# Side-chain replacements in an antibody Fv against a CENP-V/GFA domain

The target was a CENP-V/GFA domain-containing protein from leotiomyceta.

Target sequence: MVDLTRRGICMCQGVVYEVEGKPEKTMACYCKHCKLNAGGAFQIVASFNKEQVKVVSGENLIGTWTLKDTTTGNDKHKRFCTRCGCTLWTVPMMFGGDKFMVRTSLLENGLEDYKPEGEIFTAGRPAYIEAIRGI

Starting Fv, numbered sequentially along each chain: VH: QVQLVQSGAEVKKPGASVKVSCKAFGYTFTDDYIHWVRQAPGQGLEWVGWIDADNGRTKYAQKFQGRVTMTRDTSISTAYMELSRLRSDDTAVYYCARLSYYGDHSAFDVWGQGTMVTVSS VL: DIQMTQSPSSVSASVGDRVTIACRASQDTFFALNWYQQRPGKAPQLLIYADKVLYSGVPSRFSGSGSGTDFTLTINSLQPEDFATYYCQQSQSDSWTFGGGTKLEIK

The predicted pose of the binder on its target:
Amino acid sequence: MVDLTRRGICMCQGVVYEVEGKPEKTMACYCKHCKLNAGGAFQIVASFNKEQVKVVSGENLIGTWTLKDTTTGNDKHKRFCTRCGCTLWTVPMMFGGDKFMVRTSLLENGLEDYKPEGEIFTAGRPAYIEAIRGI
Amino acid sequence: QVQLVQSGAEVKKPGASVKVSCKAFGYTFTDDYIHWVRQAPGQGLEWVGWIDADNGRTKYAQKFQGRVTMTRDTSISTAYMELSRLRSDDTAVYYCARLSYYGDHSAFDVWGQGTMVTVSS
Amino acid sequence: DIQMTQSPSSVSASVGDRVTIACRASQDTFFALNWYQQRPGKAPQLLIYADKVLYSGVPSRFSGSGSGTDFTLTINSLQPEDFATYYCQQSQSDSWTFGGGTKLEIK
């Protein structure tokens, strides 16, 4: 289901944002960074262009932690709520900073309305986790 | 300087086994996966399998299941691929290649020089 | 498994020419389409990853385009060192499949 806009919030509700339109892709990611961020076996992320993401309130609560990628030279910026620690999205600089990898679990009904269309970094899927059904 | 250095060429008879080594230099070996890719003479590239250098987990291409074993020794930063019950159509150059799962890409960015394995009667 | 189809299988060109090589995947590769160059007798080397991002140290005459299932590698102003075989490769599925390769020969 696709709305013109969809509201997202962090855990403490101090950061409120909106995504507009459809993401380019929605995927389940098993990379080591996604598992650490989720505290789980994977994250479901949706790639939006930065113009599709607008902070409505709580911009002063948004921190940035930068992962330096020494093998490719491309940084990845983690945007998170400094009050509750909740990760909002990451910004991989290999795309020039124009794509936001938005966590769908923080969007209103996001896990149902932004179902993963595929899986990435599947070598990282734990052996006890089956592939996502129907994709 | 980041590099992968493989063991030398091998000549084997059908039915034998071969074990190829791949030693890593210039990076933290346990951060990444080592994949094995082979290339028969005049042919394209064929994926054989991977090993997670950190925990030793492996996955093999279906056609090699039951004949290939991948291991590693983290104390000397070395990955191994052993292929058993060799056939003449296993004659190929065997490459190891690094794949990093910490970044936003999943490409083979560093390759070993290749190990020629010849299987002949 | 994701099937990878490359075309053409070979191409003859002159220094200074512009060359394009096509790659088609049987399924969406989700930003995991890569390109490699293999010179005769050498290991493959990474050129392009994540569909179109140039790997460090690769000359700007190389570019990648496309998304989803249809991709193109372009070499502008061909140089003598570019005569090699080129492979596309997907890392989205558990099979890490390669295209059949495109041999670029001097005319």

All structures and binding outcomes here are predictions, with no measurements behind them.

## Light-chain D28->G + F31->R + V53->G

In the starting light chain, D28 formed a salt bridge with target K25, F31 lay against target E24, K25, M27 and F95, and V53 touched target M94. There was reason to expect weaker binding from these replacements, so the starting Fv remained the working design.

The arginine paired with target E24, hydrogen-bonded to S47 and still met F95, but neither glycine held a contact. The new polar bonds probably did not repay the lost packing and K25 salt bridge.

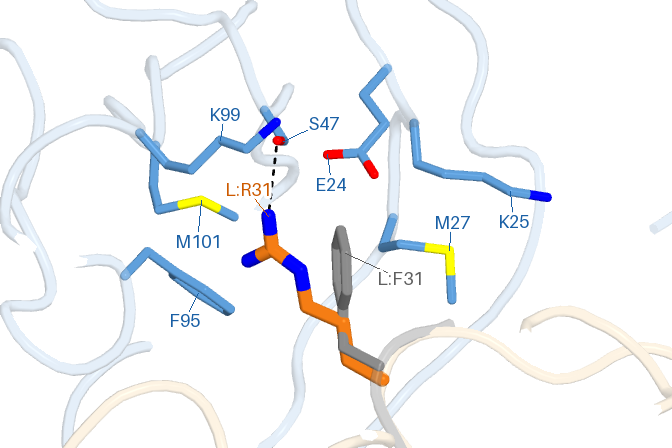
Light-chain F31->R, with the old side chain gray, the new one orange, and target residues including E24, S47 and F95 blue. These views use one predicted model apiece and draw its polar contacts as dashes; the text counts only contacts that most of the models share.

## Heavy-chain H105->W + light-chain F31->S + Y49->L

Heavy-chain H105 rested on target T72. Light-chain F31 covered the target patch around M27, while light-chain Y49 hydrogen-bonded to target N74 and touched M94. The combination was expected to weaken binding greatly and was dropped.

No reliable pose emerged, so new contacts could not be read. Removing two interface rings was a plausible cause, though the tryptophan may have contributed.

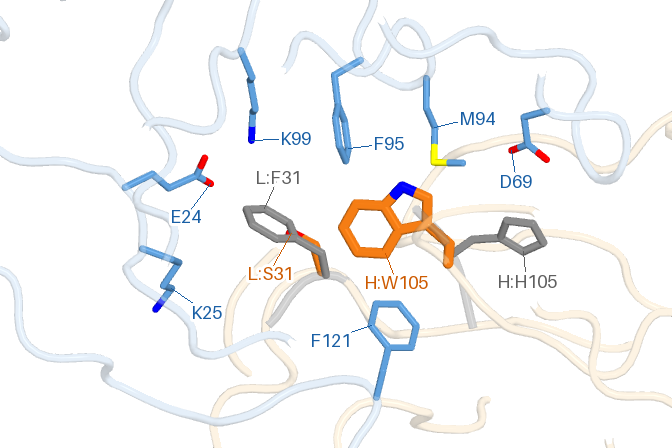
Light-chain F31->S and heavy-chain H105->W, with target E24, K25, M94, F95 and F121.

## Light-chain F30->L + F31->Y

Light-chain F30 lay against target K25, E117 and G118, next to F31 on the M27 patch. The pair increased predicted affinity and became the working design.

Leucine kept those contacts and added target I120. Tyrosine preserved the ring's packing, reached target K99, and hydrogen-bonded to E24 and S47. Its hydroxyl seemed well suited to the polar rim of a greasy patch, although both replacements may have helped.

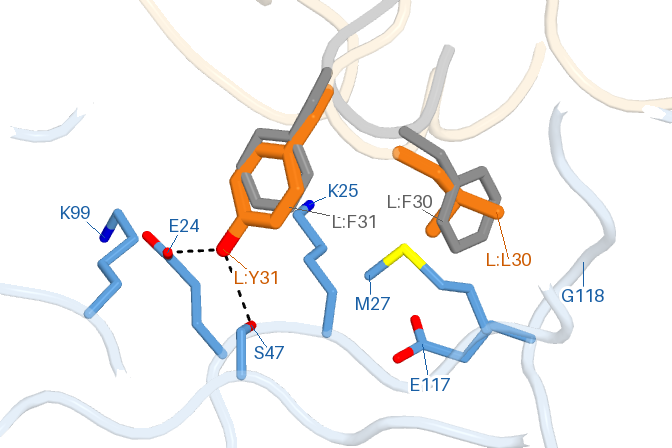
Light-chain F30->L + F31->Y, with target E24, K25, M27, S47 and E117.

## Heavy-chain R98->L

Heavy-chain R98, at the base of CDR-H3, only grazed target T71. Modelled in the complex, the leucine variant seemed a stronger binder, and it was carried forward.

Leucine made no lasting target contact, so the interface did not explain the gain. An effect on the seating of the loop was one possibility.

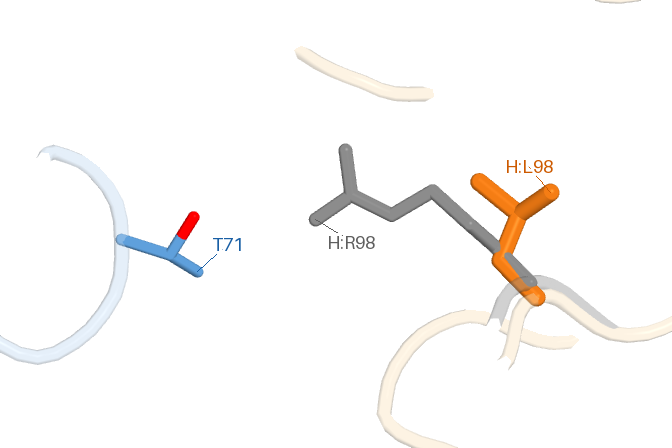
Heavy-chain R98->L, with target T71.

## Light-chain Y31->T

Light-chain Y31 covered the target's M27 patch and bonded to E24 and S47. Given threonine instead, the Fv was predicted to bind far worse, so tyrosine stayed.

The complex could not be placed with confidence. Threonine also has a hydroxyl, but presumably lacked the reach and surface to stand in for the ring.

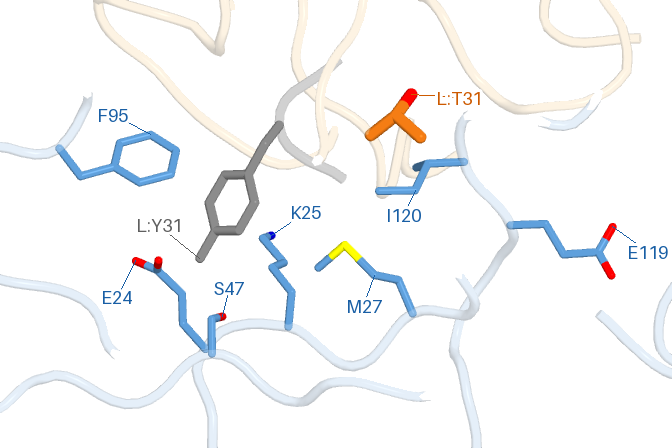
Light-chain Y31->T laid onto the earlier design's pose, with target E24, M27, S47 and F95.

## Heavy-chain A53->P

Heavy-chain A53, in CDR-H2, had no stable contact with the target. There was reason to expect weaker binding with proline, and alanine was retained.

Proline made no contact either, but a backbone hydrogen bond between light-chain S93 and target E119 disappeared. How that distant loss arose was unclear.

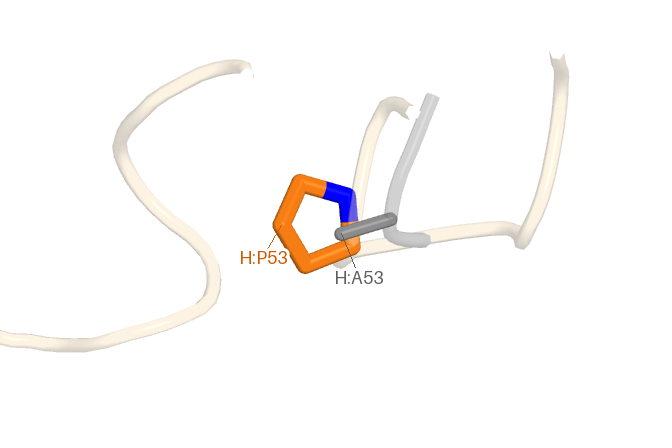
Heavy-chain A53->P, with no target residue near enough to draw.

## Heavy-chain H105->Y + light-chain Y49->V + S93->T

Heavy-chain H105 and light-chain Y49 both touched target T72, and Y49 also engaged M94 and N74. Light-chain S93 bonded to target E119, backbone to backbone. These replacements were expected to weaken binding sharply and were not kept.

The pose shifted. The new tyrosine and valine held no contacts, the threonine merely brushed target T122, and packing against target K25 and K32 was reduced. Several supports had apparently gone at once.

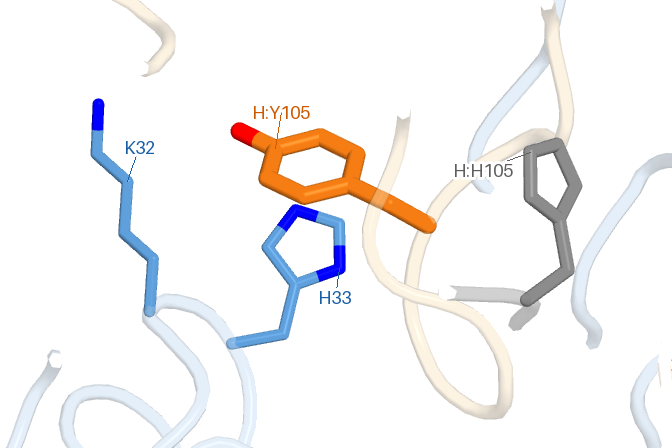
Heavy-chain H105->Y, with the old binder laid onto the new pose beside target K32 and H33.

## Light-chain Y31->S

Light-chain Y31 spanned target E24, K25, M27, S47, F95 and K99. Replacing it with serine greatly decreased predicted affinity, leaving the working design unchanged.

As with threonine, no dependable pose was found. A hydroxyl here seemed useful only with a ring to position it.

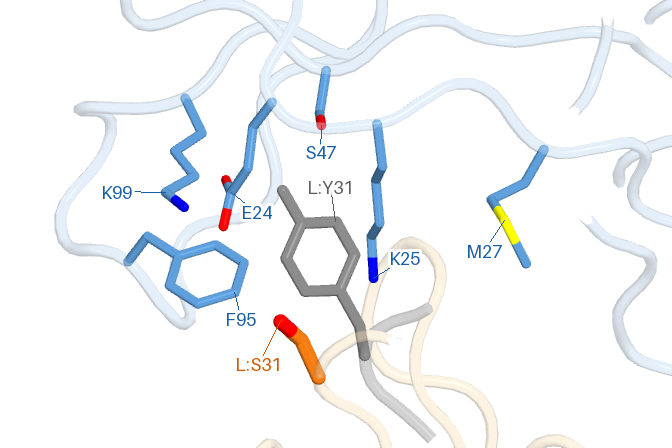
Light-chain Y31->S, with target E24, M27, S47 and F95.

## Heavy-chain R57->W + S106->Y

Heavy-chain R57 hydrogen-bonded to the backbone of target R125, and heavy-chain S106 sat against target F121. The modelled variant appeared a much weaker binder and was set aside.

Tryptophan lost the backbone bond and only skimmed target A127, while tyrosine touched target C31 and F121. The bonds from light-chain S93 and D94 to target E119 and T122 also went. Added packing probably could not compensate for disturbing these hydrogen bonds.

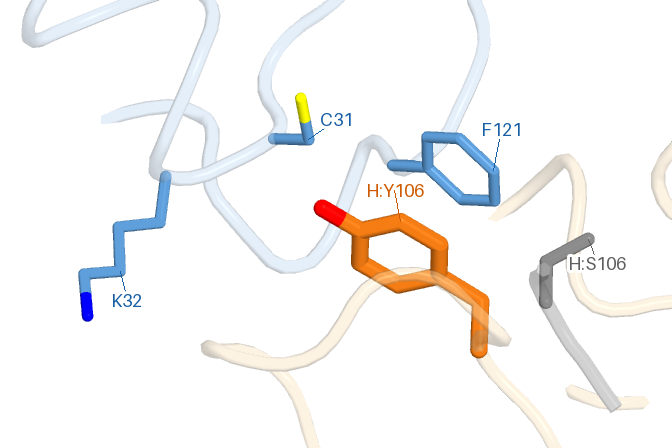
Heavy-chain S106->Y, with target C31, K32 and F121.

## Heavy-chain S100->P + light-chain Y31->W

Heavy-chain S100 scarcely reached target F121, whereas light-chain Y31 both packed and hydrogen-bonded at the M27 patch. With these replacements the Fv was predicted to bind worse, and neither was adopted.

Proline made only glancing contacts with target T71 and F121. Tryptophan covered the patch and reached target M101, but lacked the bonds to E24 and S47. Their loss may have outweighed the larger ring, though proline could also have strained CDR-H3.

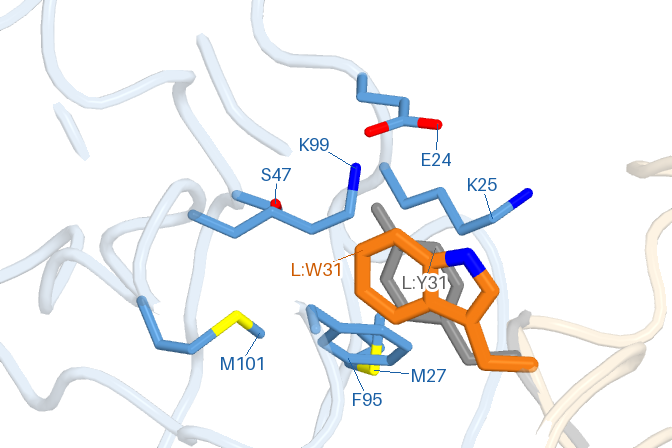
Light-chain Y31->W, with target E24, M27, S47, F95 and M101.

## Heavy-chain Y101->S + A107->G + light-chain A32->M

Heavy-chain Y101 lightly brushed target C31, K32 and F121. Neither alanine had a steady target contact. There was reason to expect stronger binding, and all three replacements entered the working design.

Serine settled against target K32 and made a backbone-to-backbone hydrogen bond with it. Methionine reached target I120 and F121, while heavy-chain S106 left F121 and the glycine made no contact. Trimming the tyrosine may have let the loop approach as methionine covered hydrophobic surface, but the contributions were not separated.

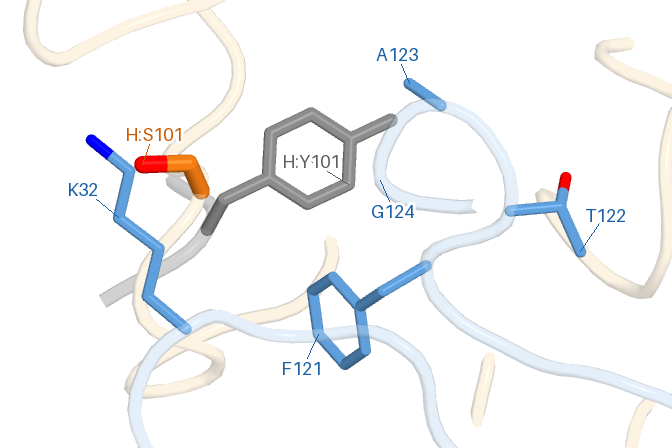
Heavy-chain Y101->S, with target K32, F121, T122 and A123.

## Heavy-chain L99->V + light-chain Y31->F + S91->G

Heavy-chain L99 and light-chain S91 made no persistent contacts, while the hydroxyl of light-chain Y31 engaged target E24 and S47. This design was expected to weaken binding and was discarded.

Valine and glycine gained no contacts. Phenylalanine kept most of the packing but lost target F95 and both hydrogen bonds. Bonds to the target backbone at E119 and A123 also disappeared, so the missing hydroxyl was perhaps only part of the cost.

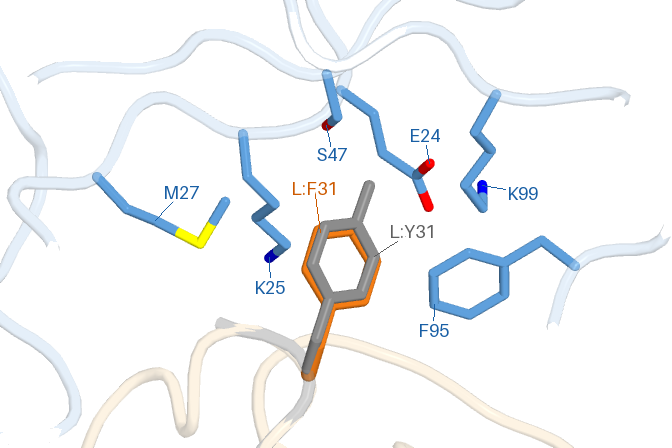
Light-chain Y31->F, with target E24, M27, S47, F95 and K99.

## Heavy-chain G103->A + light-chain L30->Y + Y31->F

Heavy-chain G103 grazed target C31 and F121. Light-chain L30 lay on target K25, E117 and G118, beside Y31 on its patch. Together the replacements decreased predicted affinity steeply, and none was retained.

Alanine packed more fully on target C31 and F121, and the new tyrosine added a bond to the target's E117 backbone. Phenylalanine lost both hydrogen bonds, along with target F95 and K99. That probably hurt, but the contacts did not clearly explain so large a drop.

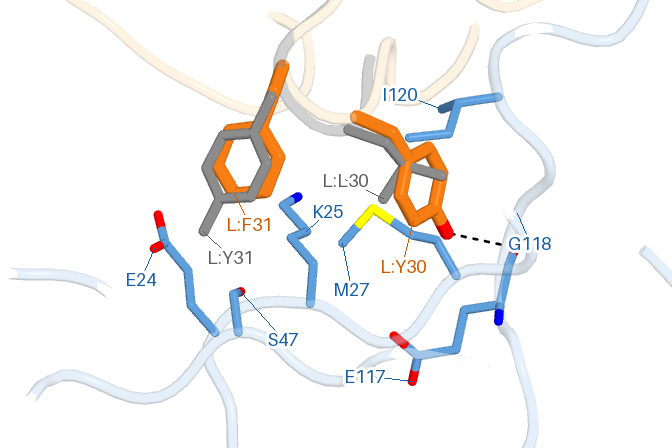
Light-chain L30->Y + Y31->F, with target E24, K25, S47, E117 and G118.

## Light-chain Y31->I + A50->S

Light-chain A50 touched target M94 and F95, adjoining the patch under light-chain Y31. In the modelled complex this variant seemed a weaker binder, and the working design stood.

Isoleucine reached only target M27, and serine only F95. The loss likely reflected poorer hydrophobic coverage and the absence of tyrosine's hydrogen bonds.

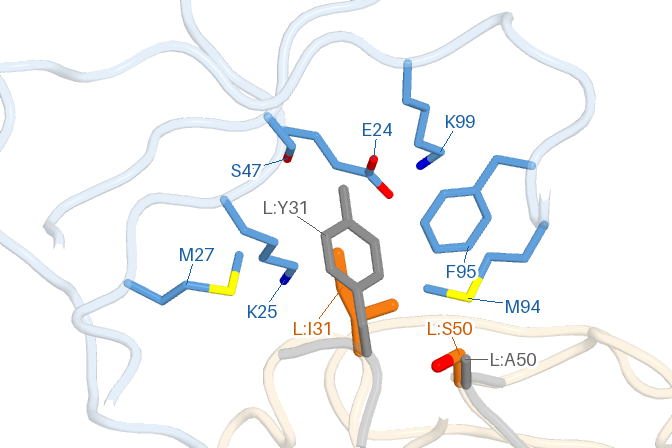
Light-chain Y31->I + A50->S, with target E24, M27, S47, M94 and F95.

## The final design and what the target favored

The best design combined heavy-chain R98->L + Y101->S + A107->G with light-chain F30->L + F31->Y + A32->M, and was predicted to bind far better than the start.

Final sequence: VH: QVQLVQSGAEVKKPGASVKVSCKAFGYTFTDDYIHWVRQAPGQGLEWVGWIDADNGRTKYAQKFQGRVTMTRDTSISTAYMELSRLRSDDTAVYYCALLSSYGDHSGFDVWGQGTMVTVSS VL: DIQMTQSPSSVSASVGDRVTIACRASQDTLYMLNWYQQRPGKAPQLLIYADKVLYSGVPSRFSGSGSGTDFTLTINSLQPEDFATYYCQQSQSDSWTFGGGTKLEIK

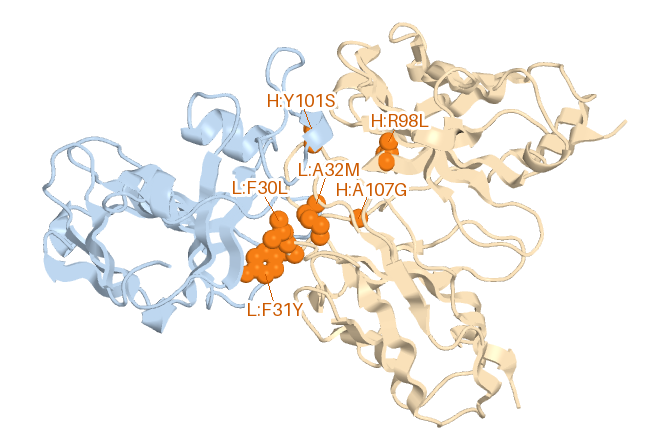
The whole final complex, with the target pale blue, the binder pale orange, and side chains differing from the start as orange spheres.

The predictions most clearly favored tyrosine at light-chain 31, with its ring on target M27 and F95 and its hydroxyl bonded to E24 and S47. Nearby, they favored nonpolar light-chain residues: L30 against target K25, E117 and G118, M32 on I120 and F121, and A50 and V53 around M94. In the heavy chain, the favored design had leucine at 98, a small serine at 101 against target K32, and the rings of Y102 and H105 on target H33 and T72, respectively.

Polar contacts to the target's E119–R125 loop, from heavy-chain Y33 and R57 and light-chain S93 and D94, appeared worth preserving. So did those from light-chain D28 to target K25 and light-chain Y49 to target N74, although none was tested alone. The predictions argued against short polar residues at light-chain 31 and proline at heavy-chain 53 and, less certainly, against large aromatics at heavy-chain 57, 105 and 106.